An aspartate on one of the target's strands, flanked by a phenylalanine and a tyrosine, lay at the heart of the site, with helices and loops around it. The target was a response regulator receiver domain-containing protein from unclassified Candidatus Kentron, possibly a single domain of it, and the binder was a nanobody. All structures and binding effects here were computed, so however plausible, they remain predictions.

Target: MNNGERILVVDDDEGIVKEFKRALESEDYQVESAYSGEEAWEKYRQQQPVVVLTDYRMGGMSGIELAERIDKADPFTMVILATAFGDEENAVEAIHRHVFDYLRKPVDIDILIDTVKRAVTRANIYAKGKYAKGKNSSSG

Starting nanobody: QVQLQESGGGLVQAGGSLRLSCAVSGIIFSEAMLYWYRQAPGKQRELVAIIFPSGNAIYADSAKGRFTISRDNTKNTVYLQMDNLKPEDTAVYYCNASYFGVDYWGQGTQVTVSS

Numbering ran sequentially along each chain, without an antibody scheme. Each candidate was built on the incumbent, the best design up to that point.

## Candidate 1: N56A+G101R

Binder Asn56, in CDR2, hydrogen-bonded to target Asp101 and lay against Tyr102, while Gly101 in CDR3 made no steady contact. Scoring placed N56A+G101R above the starting design in predicted binding, and it became the incumbent. Ala56 kept the Tyr102 contact, and Arg101 reached target Asp71 with a salt bridge and Pro75 with packing and a backbone hydrogen bond. That added reach may have helped, but the changes were not separated.

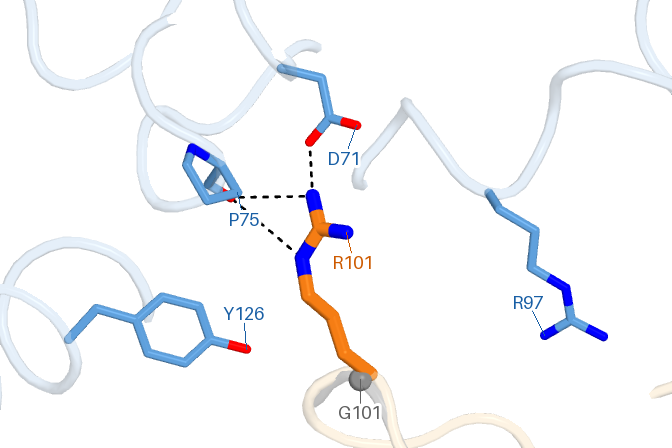
G101R near target Asp71, Pro75, Arg97 and Tyr126, with the old residue gray, the new one orange and the target blue. Here and below, any dashes link polar atoms that lie close in one sampled model; some don't hold up in repeat predictions, and the text doesn't count them.

## Candidate 2: M33E+Y59T

Binder Met33, in CDR1, grazed target His96, Val99 and Phe100; Tyr59 in CDR2 had no lasting partner. If tested, M33E+Y59T was expected to come out far behind the incumbent. No reliable pose emerged. A carboxylate may suit that stretch of backbone poorly, though Thr59 could also have been responsible.

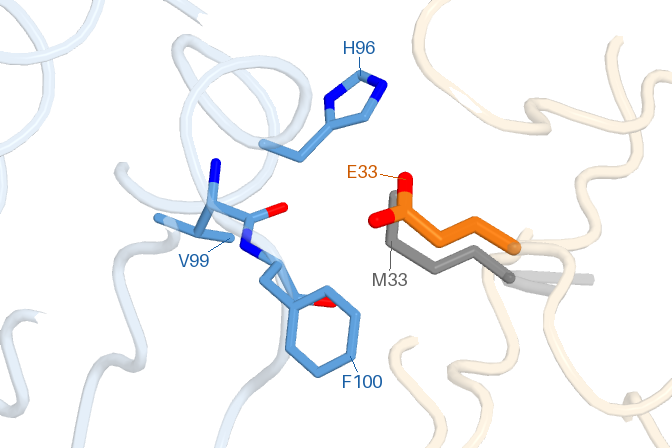
M33E beside target His96, Val99 and Phe100.

## Candidate 3: P53M

Binder Pro53, in CDR2, rested on target Asp101. P53M improved predicted affinity and was carried forward. Met53 lay against target Phe100, and binder Tyr37 gained a hydrogen bond to target Arg97. A long, flexible nonpolar side chain probably covered the aromatic ring better than proline could.

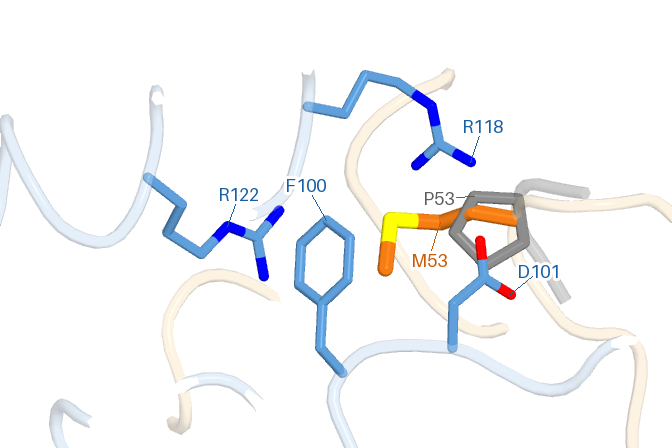
P53M with target Phe100, Asp101, Arg118 and Arg122.

## Candidate 4: S98P+F100L

In CDR3, binder Ser98 brushed target Arg97, while binder Phe100 pressed against Arg122, Ile125, Tyr126 and Tyr131 and made a backbone hydrogen bond to Tyr126. Scoring put the predicted binding of S98P+F100L far below the incumbent's. The complex could not be placed with confidence. Leucine may have covered the helix less well, or proline may have distorted the loop.

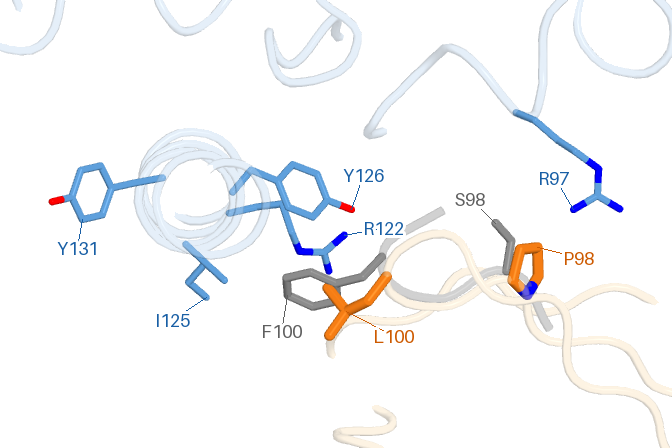
S98P+F100L near target Arg97, Arg122, Ile125, Tyr126 and Tyr131.

## Candidate 5: R101D

Binder Arg101 engaged target Asp71, Pro75 and Lys135. R101D was expected to finish about level with the incumbent if tested, and was not adopted. Asp101 of the binder hydrogen-bonded to target Tyr126 and formed a salt bridge with Lys133. These new partners apparently compensated for the old, so this region accommodated either charge.

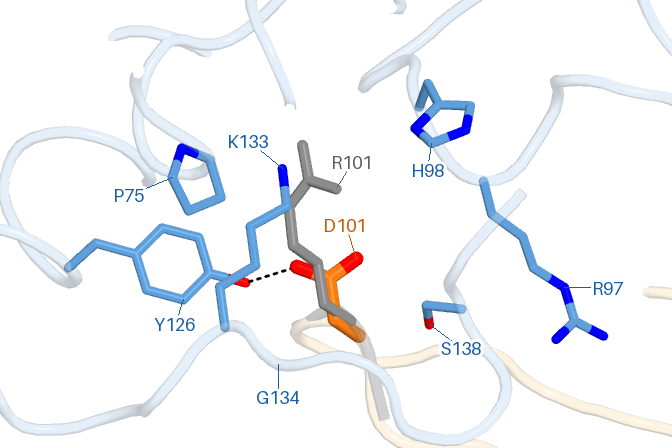
R101D among target Pro75, Tyr126 and Lys133.

## Candidate 6: F52Y

Binder Phe52, in CDR2, sat against target Asp101 and Tyr102. F52Y greatly weakened predicted affinity. Tyr52 touched the same residues, so the contacts did not explain the drop. Possibly the hydroxyl lacked room or a partner.

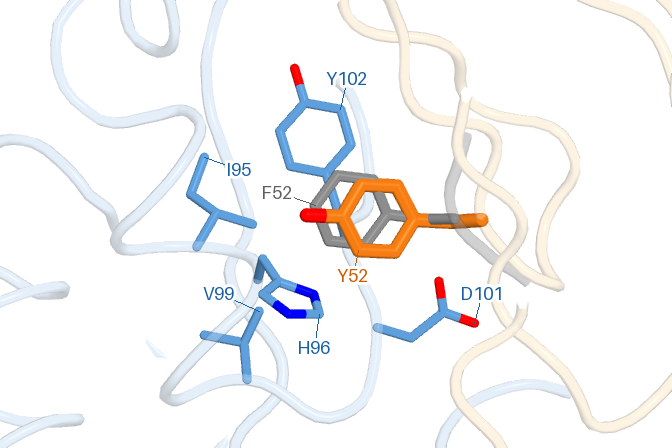
F52Y with target Ile95, Asp101 and Tyr102.

## Candidate 7: F52M

The binder's Phe52, lying on target Asp101 and Tyr102, was changed to methionine. Scoring ranked F52M far below the incumbent in predicted binding. No dependable pose was found, suggesting that nonpolar character could not substitute for the flat, rigid ring.

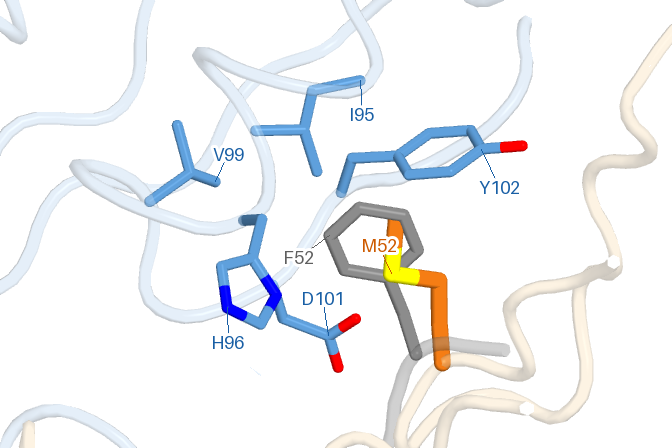
F52M beside target Ile95, Asp101 and Tyr102.

## Candidate 8: M33R

Binder Met33 still only skimmed target His96, Val99 and Phe100. If tested, M33R was expected to come out far ahead, and it became the incumbent. Arg33 hydrogen-bonded to the backbone of all three residues and to Ser139. The pose shifted: binder Glu31 gained a salt bridge to target Arg118 and Phe52 reached Ile95, while Arg101 lost its bridge to Asp71. The guanidinium group, with its several donors, probably suited a cluster of backbone carbonyls that methionine had left unpaired.

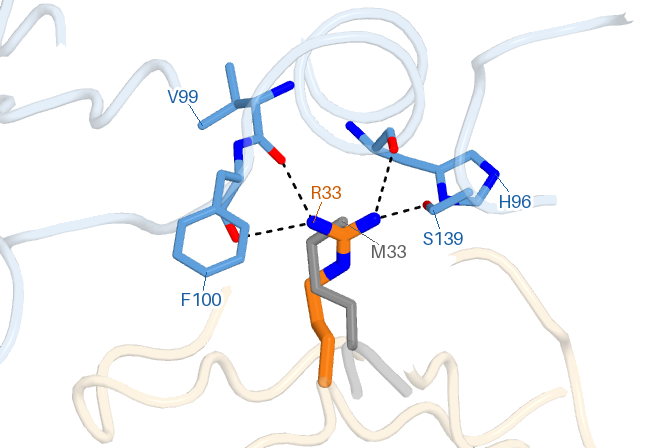
M33R with target His96, Val99, Phe100 and Ser139.

## Candidate 9: S54W

Binder Ser54, in CDR2, hydrogen-bonded to target Asp101 and the backbone of Tyr102. S54W sharply weakened predicted affinity and gave no trustworthy pose. Tryptophan likely crowded the strand while removing a well-placed hydroxyl.

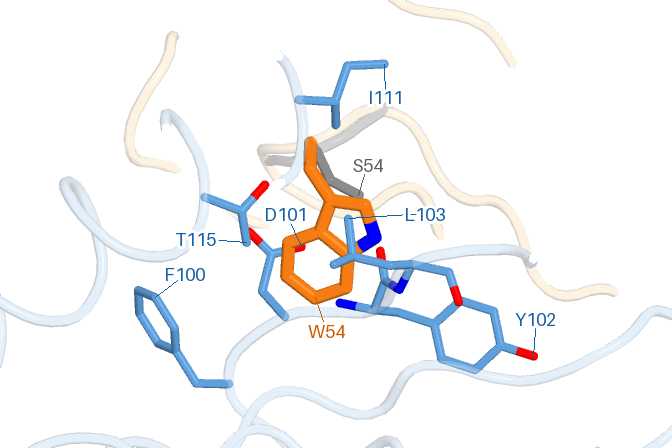
S54W near target Phe100, Asp101, Tyr102 and Leu103.

## Candidate 10: S30G

Binder Ser30, in CDR1, made only glancing contact with target Arg118. Scoring placed S30G about level in predicted binding, and the incumbent stayed. Gly30 was just as peripheral, so the hydroxyl seemed to contribute little.

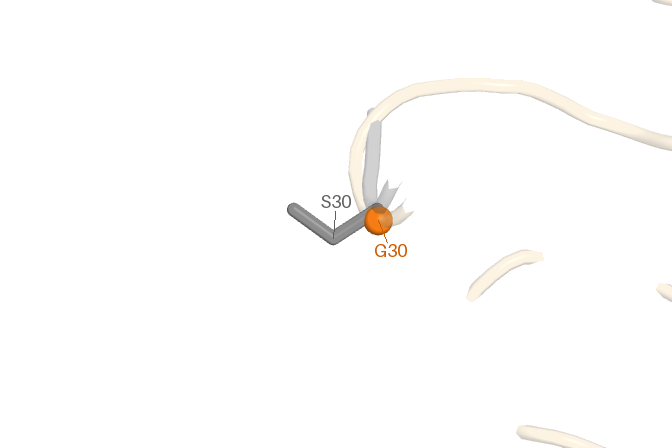
S30G, with no target residue near enough to be drawn.

## Candidate 11: S98F

Binder Ser98 now brushed target Ser139. If tested, S98F was expected to fall behind the incumbent. Phe98 found no steady partner, and binder Phe52 traded target Ile95 for Val99. The extra bulk may have disturbed the fit without burying anything useful.

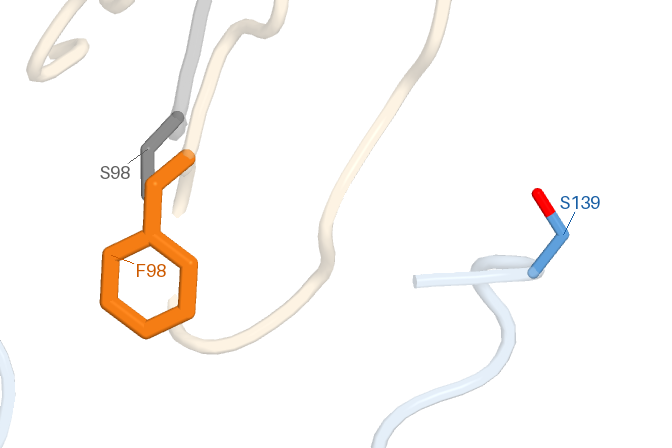
S98F near target Ser139.

## Candidate 12: M53N

Binder Met53 by now spanned target Phe100, Asp101 and Arg118. M53N cut predicted affinity heavily. Asn53 retained only Arg118, and binder Glu31 lost its salt bridge to that residue. Like the earlier proline, asparagine seemed too short to cover the target's Phe100, and it was polar besides.

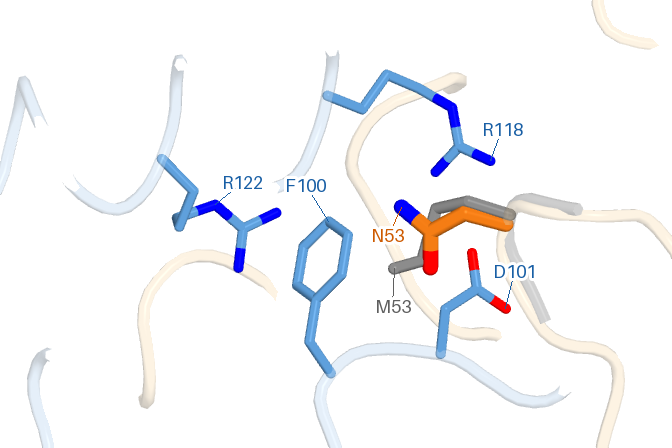
M53N with target Phe100, Asp101, Arg118 and Arg122.

## Candidate 13: R101A

Binder Arg101 lay along target Pro75 and Tyr126 and hydrogen-bonded to the Pro75 backbone. Scoring left R101A below the incumbent in predicted binding. Ala101 merely grazed target Tyr126 and Ala132 to Gly134. Unlike aspartate earlier, it apparently offered nothing to replace the lost contacts.

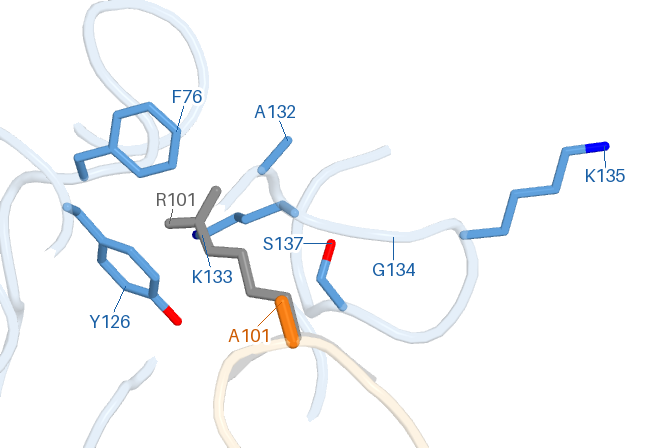
R101A near target Tyr126, Ala132, Lys133 and Gly134.

## Candidate 14: F52R

Binder Phe52 was nestled against target Ile95, Asp101 and Tyr102. F52R was expected to trail the incumbent by a wide margin if tested. No convincing pose resulted. Despite the nearby aspartate, this largely nonpolar spot appeared to need the plain phenyl ring.

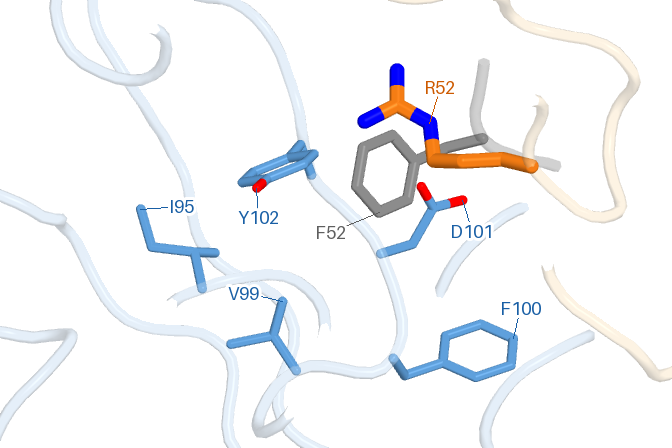
F52R beside target Ile95, Asp101 and Tyr102.

## Candidate 15: R33Q

Binder Arg33 bonded to target Ser139 and the backbone of His96, Val99 and Phe100. R33Q greatly lowered predicted affinity. Gln33 kept the Val99 and Phe100 bonds but missed His96 and Ser139, and binder Glu31 and Met53 stopped packing against target Arg118. The shorter, neutral amide probably could not hold the whole network together.

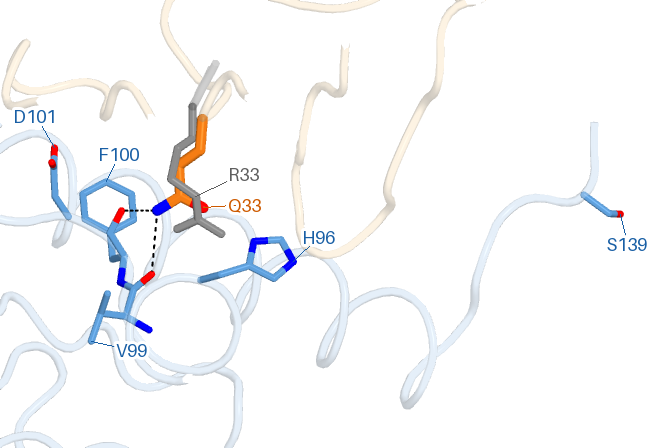
R33Q with target His96, Val99, Phe100 and Ser139.

## Candidate 16: R101N

Binder Arg101, in contact with target Pro75 and Tyr126, was changed to asparagine. Scoring put R101N below the incumbent in predicted binding. Asn101 hydrogen-bonded to Tyr126 but lost Pro75. It lacked both arginine's reach and the salt bridge aspartate had made in an earlier background, which may explain the shortfall.

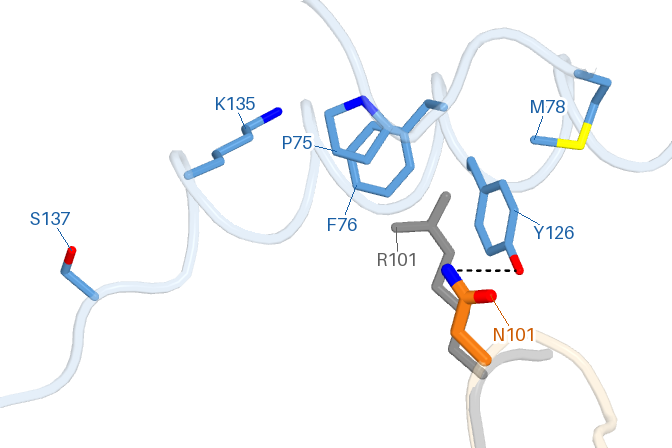
R101N near target Pro75, Phe76 and Tyr126.

## Candidate 17: S30D+Y35E

In CDR1, binder Ser30 skirted target Arg118, while Tyr35 both leaned on and hydrogen-bonded to His96. If tested, S30D+Y35E was expected to come out behind the incumbent. Asp30 made a backbone hydrogen bond to Arg118, and Glu35 kept a bond to His96 without the packing. Binder Arg33 also lost its bond to target Phe100. Losing the ring was a plausible cause, though neither change was tried alone.

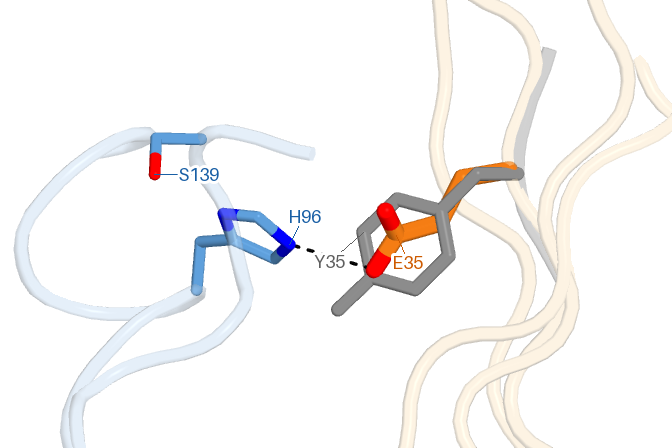
Y35E with target His96 and Ser139.

## Candidate 18: D103E

Binder Asp103, in CDR3, scarcely reached target Ser139. D103E left predicted affinity about as it was, and was not kept. Glu103 only brushed target His96, so the longer acid seemed to find nothing useful.

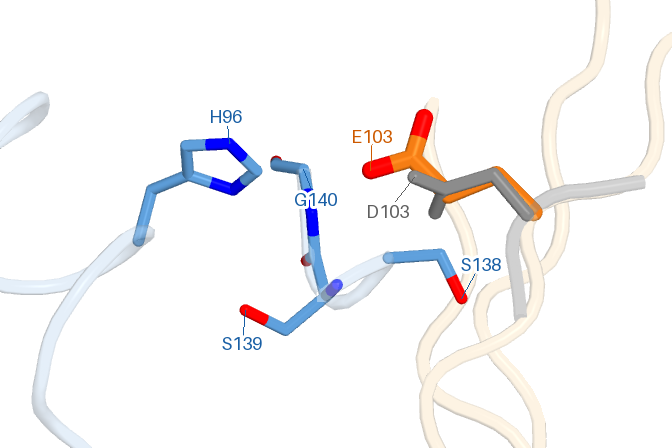
D103E near target His96, Ser138 and Ser139.

## The best design and what the target favored

Candidate 8 was the best overall, carrying M33R+P53M+N56A+G101R. Its predicted binding was far better than the starting design's, and its interface was modelled with confidence.

Final nanobody: QVQLQESGGGLVQAGGSLRLSCAVSGIIFSEARLYWYRQAPGKQRELVAIIFMSGAAIYADSAKGRFTISRDNTKNTVYLQMDNLKPEDTAVYYCNASYFRVDYWGQGTQVTVSS

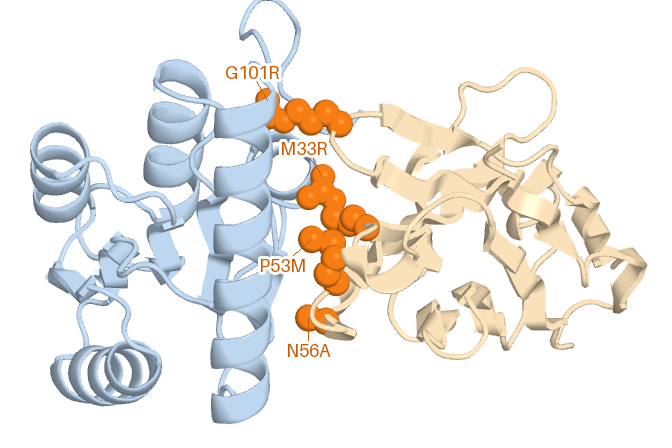
The whole complex, with the target pale blue, the binder pale orange and side chains that differ from the start as orange spheres.

The predictions favored a binder anchored on the target segment from Ile95 to Tyr102. That called for arginine at binder position 33 to bond to the backbone, phenylalanine at 52 against Ile95 and Tyr102, a long nonpolar side chain at 53 over the target's Phe100, and a small hydrogen-bonding residue at 54 beside its Asp101.

Around this core, binder Tyr35 met target His96, Ile58 covered Val92 and Ile95, Glu31 paired with Arg118 and Arg122, and binder Phe100 lay on the helix bearing Ile125 and Tyr126, although none was varied alone. Binder position 101 favored arginine over alanine or asparagine, with aspartate matching it in an earlier background. Positions 30 and 103 tolerated modest changes.

The predictions argued against replacing binder Phe52, even with tyrosine, against shorter polar residues at 33 or 53, and against bulky rings at 54 or 98.